Engineer: Which surface of the target, a DUF6941 family protein from Bacillus cereus, does this 65-residue minibinder cover?

Target sequence: MPIISTFMYCEQAQINSKTNRLDITAPLHVLTPPSIPSAYSFSIVFGILGLDNHRKNNIRITLMSPNQEIAFDTGDELVIEENTNLDSMPSEARGFIANMDLRNVLFNCEGMYVTSVSINREVIGEYPIFVWAGDKNE

Starting binder: MSKFKIKDVEAEASKEGNLIVIKRTQFLEFEDGDEAIIEVIINFLPDNGEDLKVIANGEEEFYIR

Computed backbone of the complex, before any changes:
């Protein structure tokens, strides 16, 4: 049974070439685009543990607006398969960490957005983020 | 504010060292005919150097025209 080991919104995440680990810059708990509506860029870091290494695993990430509209969707054709031939690792430790760089996501309304992570058509985590314009109202 | 719909999606996968990169480009069309692009770049890093195989697959469902 796969689980989310970590989930974080941030301004940027990228591979550190010296360590081969993700560096996370500026963890976020709100998003403040300059206006609504507008395009806004940010990153998500998430980790998965307990992937079943005896099957192909479908992965889907969506961001849902407070109005129940999709802001982004990675679709239903993204498949992860672990290499079973090198499998000395306990099943609970199998997985990965990933960062998603989201460029120009359109935010049409303020409020609580929710990112959903699904493995094999089953939602395994839901992560809120509040979105509001950071500018003073005129 | 103009509403939009997803007109088209392209997805491609590549491998760089032990990093697997999925780039998903969403093409948007607004009510007034303006267009925009959302890019979703996902970098997968397997723990312990184990290989992950990511199949973003070039199936027609990713390249809707």
């Amino acid at each position: 049974m796969p689980i989310i080991s970590t989930f974080m919104y941030c301004e940027q995440a990228q591979i550190n070439s010296k360590t081969n680990r993700l560096d996370i810059t500026a963890p976020l708990h709100v998003l403040t685009p300059p206006s609504i509506p507008s395009a806004y860029s940010f990153s998500i870091v998430f980790g998965i543990l307990g992937l079943d290494n005896h099957r192909k695993n479908n992965i889907r990430i969506t961001l849902m607006s407070p109005n129940q509209e999709i802001a982004f969707d990675t679709g239903d054709e993204l498949v992860i398969e672990e290499n079973t031939n090198l499998d000395s690792m306990p099943s609970e430790a199998r997985g990965f960490i990933a960062n998603m760089d989201l460029r120009n996501v359109l935010f049409n309304c303020e409020g609580m957005y929710v990112t959903s992570v699904s493995i094999n058509r089953e939602v395994i985590g839901e992560y809120p983020i509040f979105v509001w314009a950071g500018d003073k109202n005129e | 504010m103009s509403k939009f719909k997803i007109k088209d999606v392209e997805a491609e996968a590549s491998k760089e060292g032990n990093l697997i990169v999925i780039k998903r480009t969403q093409f948007l069309e607004f009510e007034d005919g303006d267009e925009a692009i959302i890019e979703v770049i996902i970098n997968f890093l397997p723990d312990n150097g184990e290989d992950l195989k990511v199949i973003a697959n070039g199936e027609e469902e990713f390249y809707i025209r």

Analyst: Mostly exposed strands and the hydrophobic side chains between them. The binder's third strand pairs, backbone to backbone, with target I97 through R103, and its fourth strand runs along target V79 through E81. Binder F4, L28 and F30 gather around target L106. All structures and binding effects here are computed, not measured.

Engineer: Each step builds on the running best, initially the starting binder. Is the replacement A11I favourable or unfavourable for binding?

Analyst: Favourable, by prediction, so it is carried forward. Neither alanine nor isoleucine holds a steady target contact from this first-strand position. Elsewhere, binder I41 gains packing against target R103, and binder E50 a salt bridge to target R94, so the benefit may be indirect.

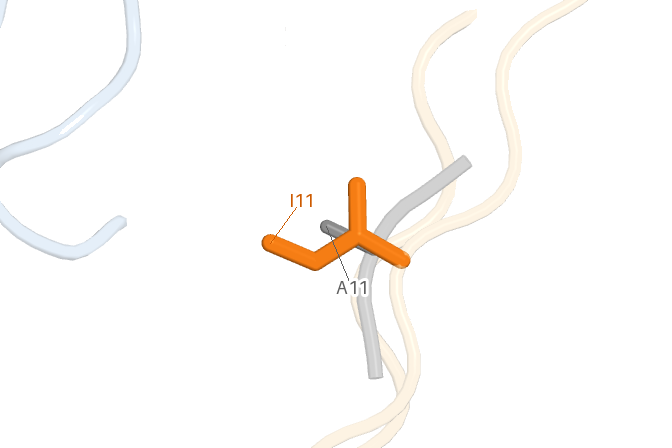
A11I, with the old side chain gray and the new one orange; target residues, blue in close-ups, are too distant to appear. Each close-up shows one of several predicted models, with close polar atoms joined by dashes; only those that persist from model to model count as bonds in the text.

Engineer: Is E50V a neutral change for binding?

Analyst: No, it is predicted to be detrimental. Binder E50, in the loop before the fourth strand, lies near the like charge of target E82 but rests against M89 and forms the salt bridge to R94. Valine cannot form that bridge, though the variant has no reliable placement to confirm the cause.

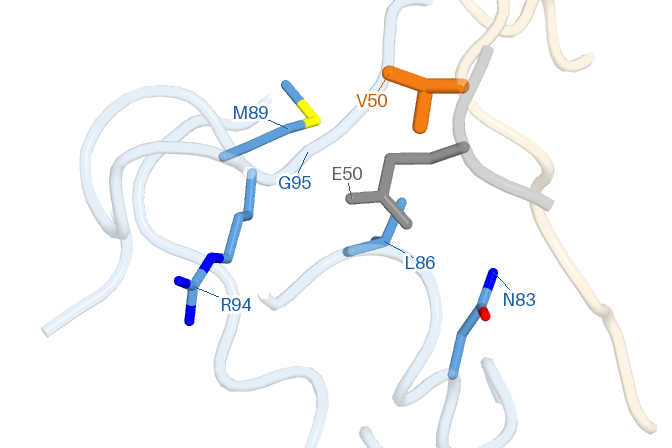
E50V beside target L86, M89 and R94.

Engineer: Rate L28R, I42M, N48D and L52Y together as positive, negative or null for affinity.

Analyst: Negative, the prediction suggests. Binder L28 covers target L106, I42 meets target T74 and M100, N48 meets target M89, and L52 lies on target I80 and F96. New charges and shapes may suit these largely nonpolar partners poorly, but the variant's position is uncertain and no single replacement can be blamed.

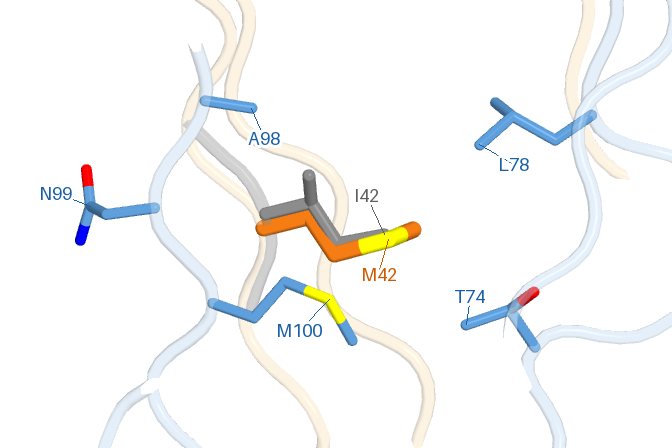
I42M among target T74, L78 and M100.

Engineer: Does the S2I variant bind more tightly or more loosely than the running best?

Analyst: Neither; it is expected to bind about as well, and is not kept. Serine near the binder's N-terminus has no lasting contact, whereas isoleucine leans on target P37 and makes a backbone hydrogen bond to N108. Binder V40 also reaches target F72. Added contacts need not improve a design.

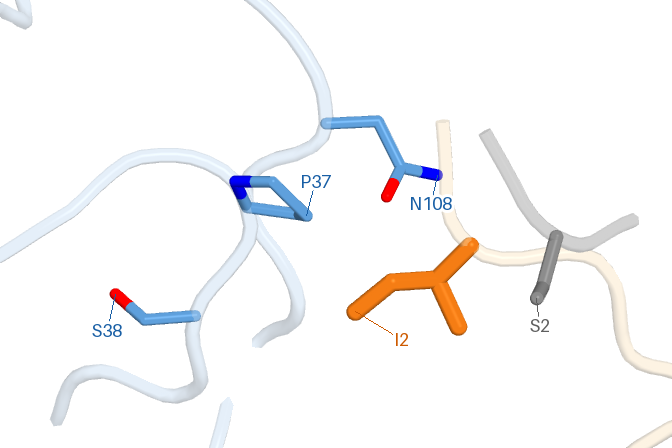
S2I with target P37, S38 and N108.

Engineer: Is there any reason to worry about M1T, L28A, F44M and G49N together?

Analyst: Yes, binding is predicted to worsen. Binder M1 and G49 only graze the target from loops, but L28 covers target L106 and F44 sits against target L78, I80 and F96. Reduced hydrophobic packing is a plausible cause, although the variant cannot be placed dependably.

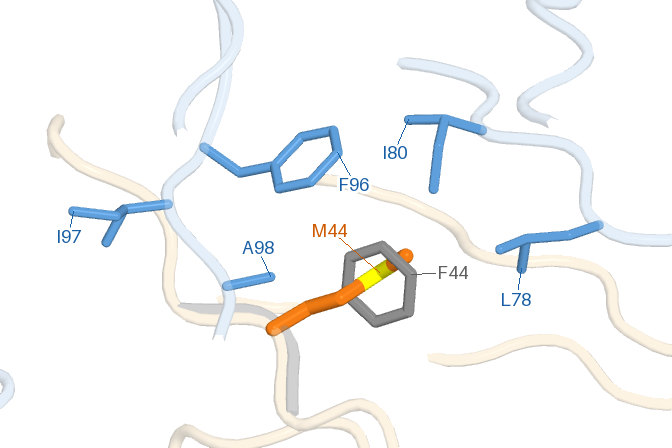
F44M facing target L78, I80 and F96.

Engineer: State whether I42T, N48M, G49M and E50M together are favourable or unfavourable.

Analyst: Unfavourable for computed binding. Threonine puts a smaller, polar group where binder I42 meets target T74 and M100. The methionines rewrite a loop that touches target M89, removing the charge that pairs with R94. Either could matter, but the new contacts are unresolved.

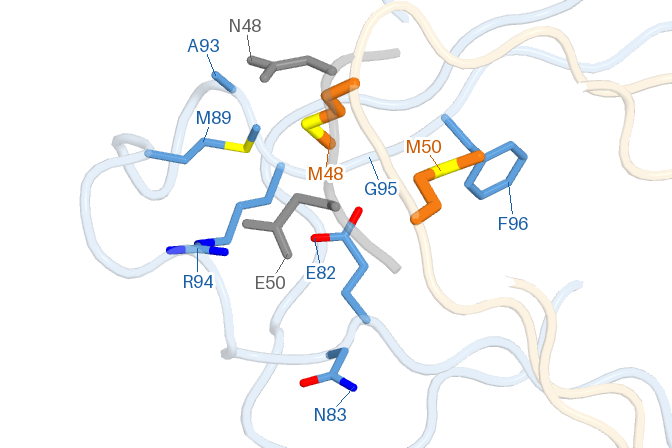
N48M and E50M, laid onto the earlier design's pose, near target E82, M89 and R94.

Engineer: Is the pair V40I and D51N neutral?

Analyst: No, it is predicted to be beneficial, and both join the running best. On the third strand, binder V40 packs against target L102, while the longer isoleucine also reaches F72, T74 and M100. In the loop, binder N51 keeps the backbone pairing with target N83 but loses another hydrogen bond to it. Binder N18 lets go of target N20, and binder I42 of target T74. Fuller packing at position 40 may outweigh these losses, though neither replacement is isolated.

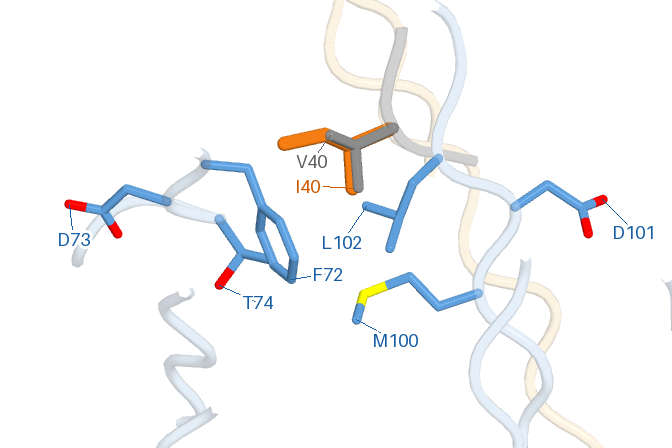
V40I among target F72, T74, M100 and L102.

Engineer: How does N43F rate for affinity: positive, negative or null?

Analyst: Negative, as modelled. Binder N43 pairs with target N99 in the middle of the third strand. Phenylalanine pairs with target I97 instead and packs against I15, L22 and I97. The binder shifts, and its M1 and F4 leave target L106. Accommodating the ring seems to pull the strand out of register.

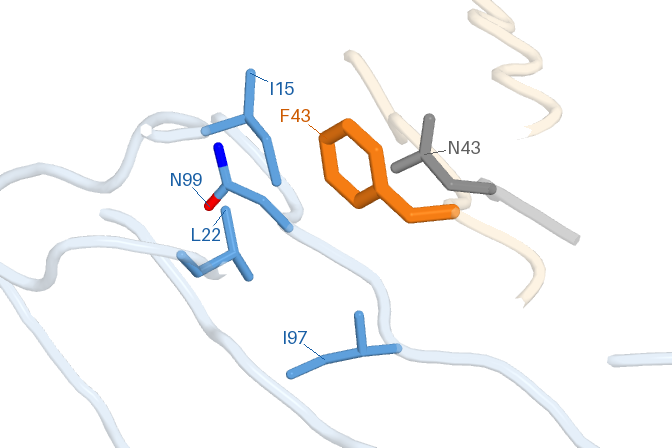
N43F, with the old binder laid onto the new pose, beside target I15, L22, I97 and N99.

Engineer: With N18R, F44L, L45T and P46M, is binding tighter or looser?

Analyst: Looser, by prediction. Binder position 44 keeps target F96 but loses I80. Position 45 keeps its backbone pairing but trades packing on target N20 and I97 for I15. Positions 18 and 46 remain marginal, and binder N48 leaves target M89. Thinner packing overall may explain it.

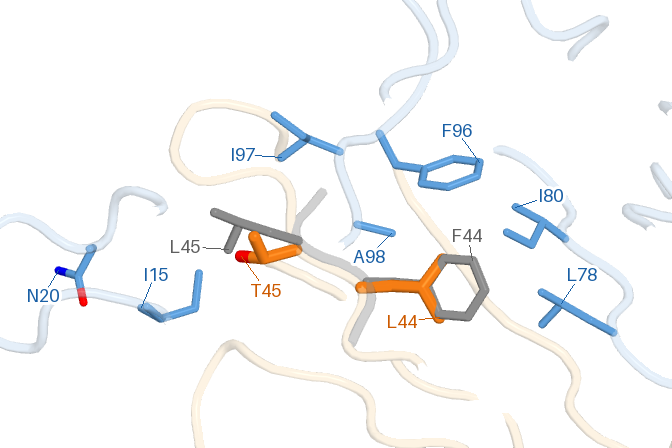
L45T and F44L with target I15, I80, F96 and I97.

Engineer: What about E50V on the current running best: any cause for concern?

Analyst: Yes, computed binding worsens. Here binder E50 only brushes target L86, so a lost salt bridge cannot be the explanation. Valine gains target L86, M89 and G95, but binder F44 loses target I80, N48 loses target M89, and N51 loses its pairing with target N83. The local gain appears to unsettle its neighbours.

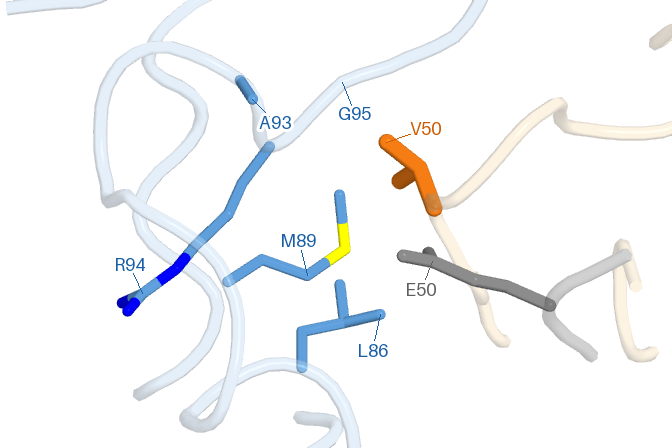
E50V, with the old binder laid onto the new pose, near target L86, M89 and G95.

Engineer: Are F44I, L45A, D47A and E50V together favourable or unfavourable?

Analyst: Favourable for predicted binding, and all four are carried forward. Binder I44 adds target L78 to I80 and F96. Binder A45 stays paired with target I97 while its packing moves from I97 to I15. Where D47 hardly made contact, binder A47 pairs with the backbone of target G95 and rests on F96. Binder V50 meets target E82, M89 and R94, and binder N57 pairs with target E77. Since E50V alone fares worse, smaller neighbours may let this loop settle differently, but the credit belongs to the set.

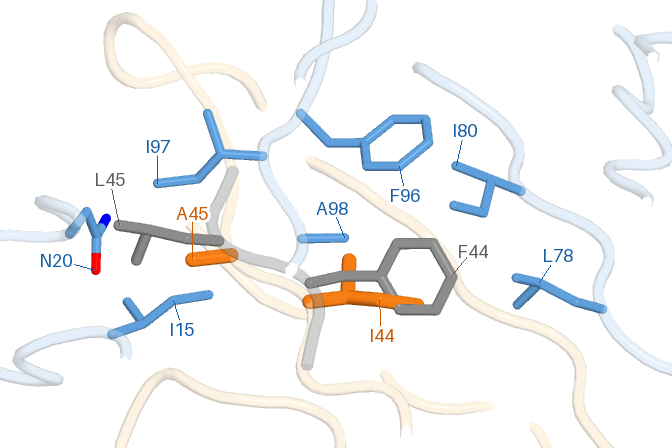
F44I and L45A with target I15, N20, L78, I80 and F96.

Engineer: Is V50I neutral as far as binding goes?

Analyst: No, it is expected to be detrimental. Isoleucine keeps target E82 and M89 but loses R94, and binder A47 loses its backbone bond to target G95. New contacts from binder N51 to target T84 and binder I55 to target K56 apparently do not compensate. The loop may have little room for extra bulk.

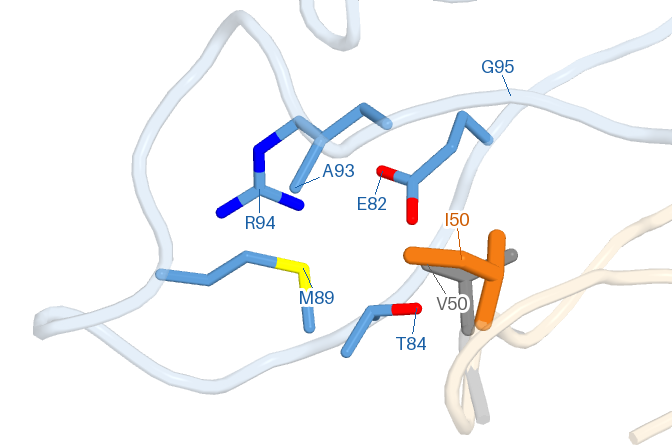
V50I among target E82, M89, R94 and G95.

Engineer: Rate I42L as positive, negative or null for affinity.

Analyst: Null, by prediction, so I42 stays. Both side chains reach target M100 from the third strand, and leucine exchanges target T74 for F46. That looks like an even trade between similarly sized hydrophobic groups.

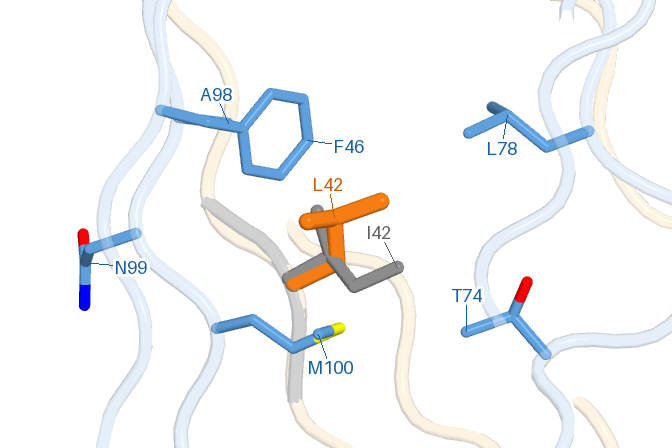
I42L beside target F46, T74 and M100.

Engineer: Do N43H and V54K make binding tighter or looser?

Analyst: Far looser, as computed. Binder H43 keeps the backbone bond to target N99 but loses the packing. On the fourth strand, V54 only skims target L78 through I80, while lysine brings a positive charge near target K56. Binder I44, V50 and L52 also lose target L78, M89 and E82, respectively. Repulsion may contribute, though its effect cannot be separated from the histidine's.

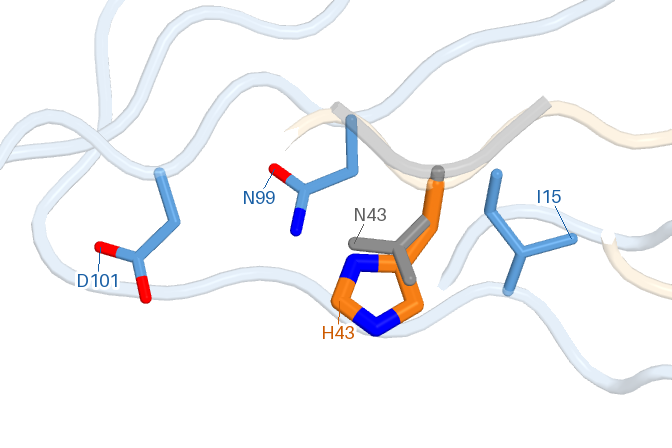
N43H with target I15, N99 and D101.

Engineer: Should I worry about I38L, I41L, A45D and L52Y together, or not?

Analyst: Yes, binding is predicted to worsen greatly. Binder I38 is peripheral, but I41 lies on target R103, A45 on target I15 and N20, and L52 on target E82 and F96. Aspartate beside nonpolar I15 could be costly, as could a bulky tyrosine. With no trustworthy arrangement for the variant, both remain guesses.

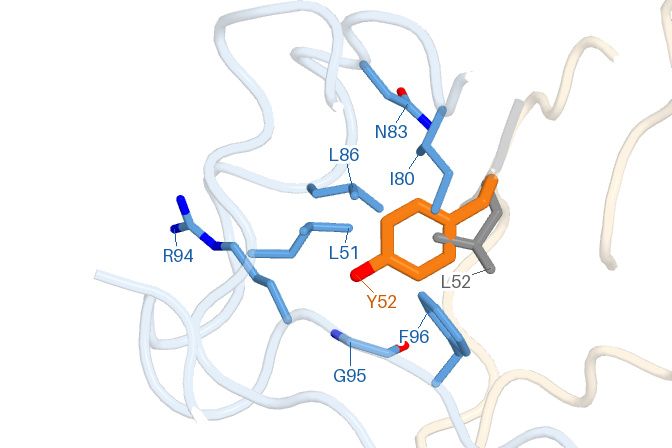
L52Y near target I80, N83 and F96.

Engineer: State whether A47H with V50L is favourable or unfavourable.

Analyst: Unfavourable for modelled binding. Histidine still touches target G95 and F96 and adds L49, but lacks alanine's backbone bond to G95. Leucine swaps target E82 for T84, and the binder's fourth strand gains some packing. As with V50I, a bulkier loop goes with a lost backbone bond, which may matter more than the added contacts.

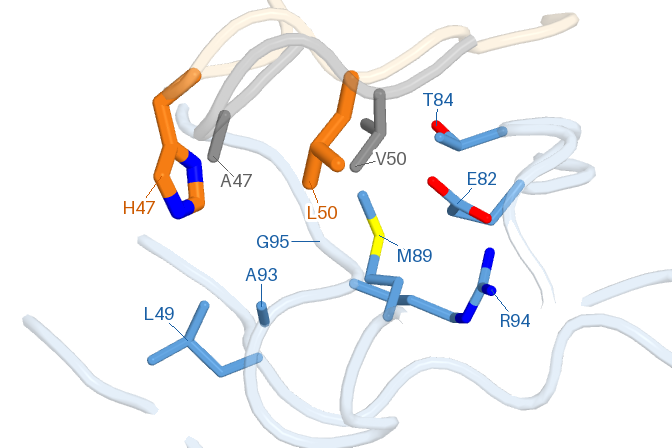
V50L and A47H among target L49, T84, M89 and G95.

Engineer: Is the combination N18S, I41R, A45I and L52K neutral?

Analyst: No, it is predicted to be strongly detrimental. There are gains: binder S18 hydrogen-bonds to target N20, I45 reaches target L22, and K52 forms a salt bridge with target E82. However, position 41 stops packing against target R103, and binder M1, L28 and I44 lose target P37, L106 and L78, respectively. The new polar bonds seem a poor exchange for that packing.

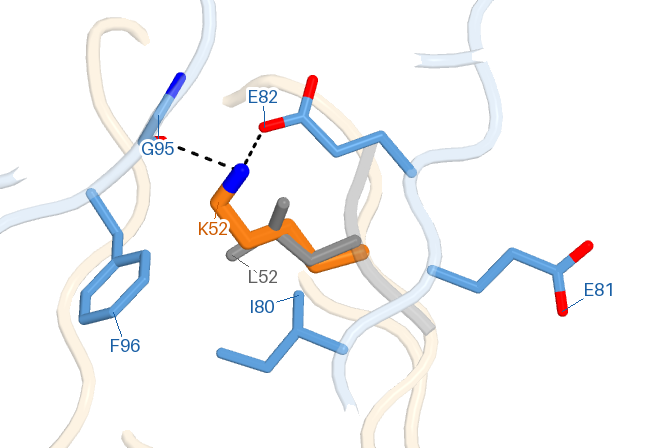
L52K beside target E82, G95 and F96.

Engineer: Is A56V positive, negative or null for affinity?

Analyst: Positive, by prediction, and it is kept. Alanine and valine alike only brush target E77 from the fourth strand, so the contacts do not explain it. Valine's general preference for strands may help.

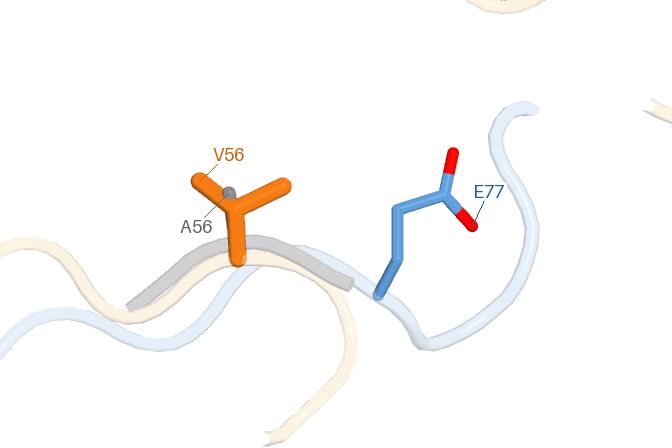
A56V next to target E77.

Engineer: Which design is best overall?

Analyst: The one carrying A11I, V40I, F44I, L45A, D47A, E50V, D51N and A56V. Its predicted binding is far better than the starting binder's, and its interface is modelled with confidence.

Final binder: MSKFKIKDVEIEASKEGNLIVIKRTQFLEFEDGDEAIIEIIINIAPANGVNLKVIVNGEEEFYIR

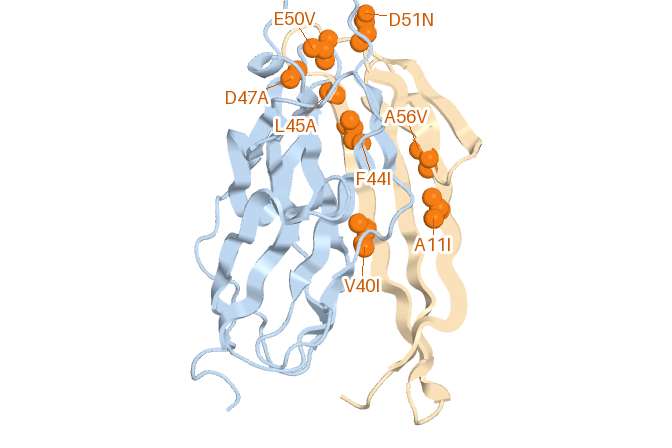
The whole final complex, with the target pale blue, the binder pale orange and side chains that differ from the start as orange spheres.

Engineer: What does this target want from a binder?

Analyst: The predictions favour extended backbone pairing: binder positions 39, 41, 43, 45 and 47 with target R103, D101, N99, I97 and G95, and binder 51, 53, 55 and 57 with target N83, E81, V79 and E77.

Around that framework they favour hydrophobic side chains of fitting size. Binder I40 covers target F72 and L102, isoleucine or leucine at 42 meets target M100, and I44 spans target L78, I80 and F96. Binder I41 lies on target R103 and L52 on target I80 and E82, while binder F4, L28 and F30 surround target L106. Alanines at binder 45 and 47 and valine at 50 are favoured as a set with I44.

They disfavour phenylalanine at binder 43, E50V on its own, and anything bulkier than valine tried at 50 once that set is in place. Less certainly, because these replacements come in groups, they argue against new charges at binder 28, 41, 45, 52 and 54, and against tyrosine at 52.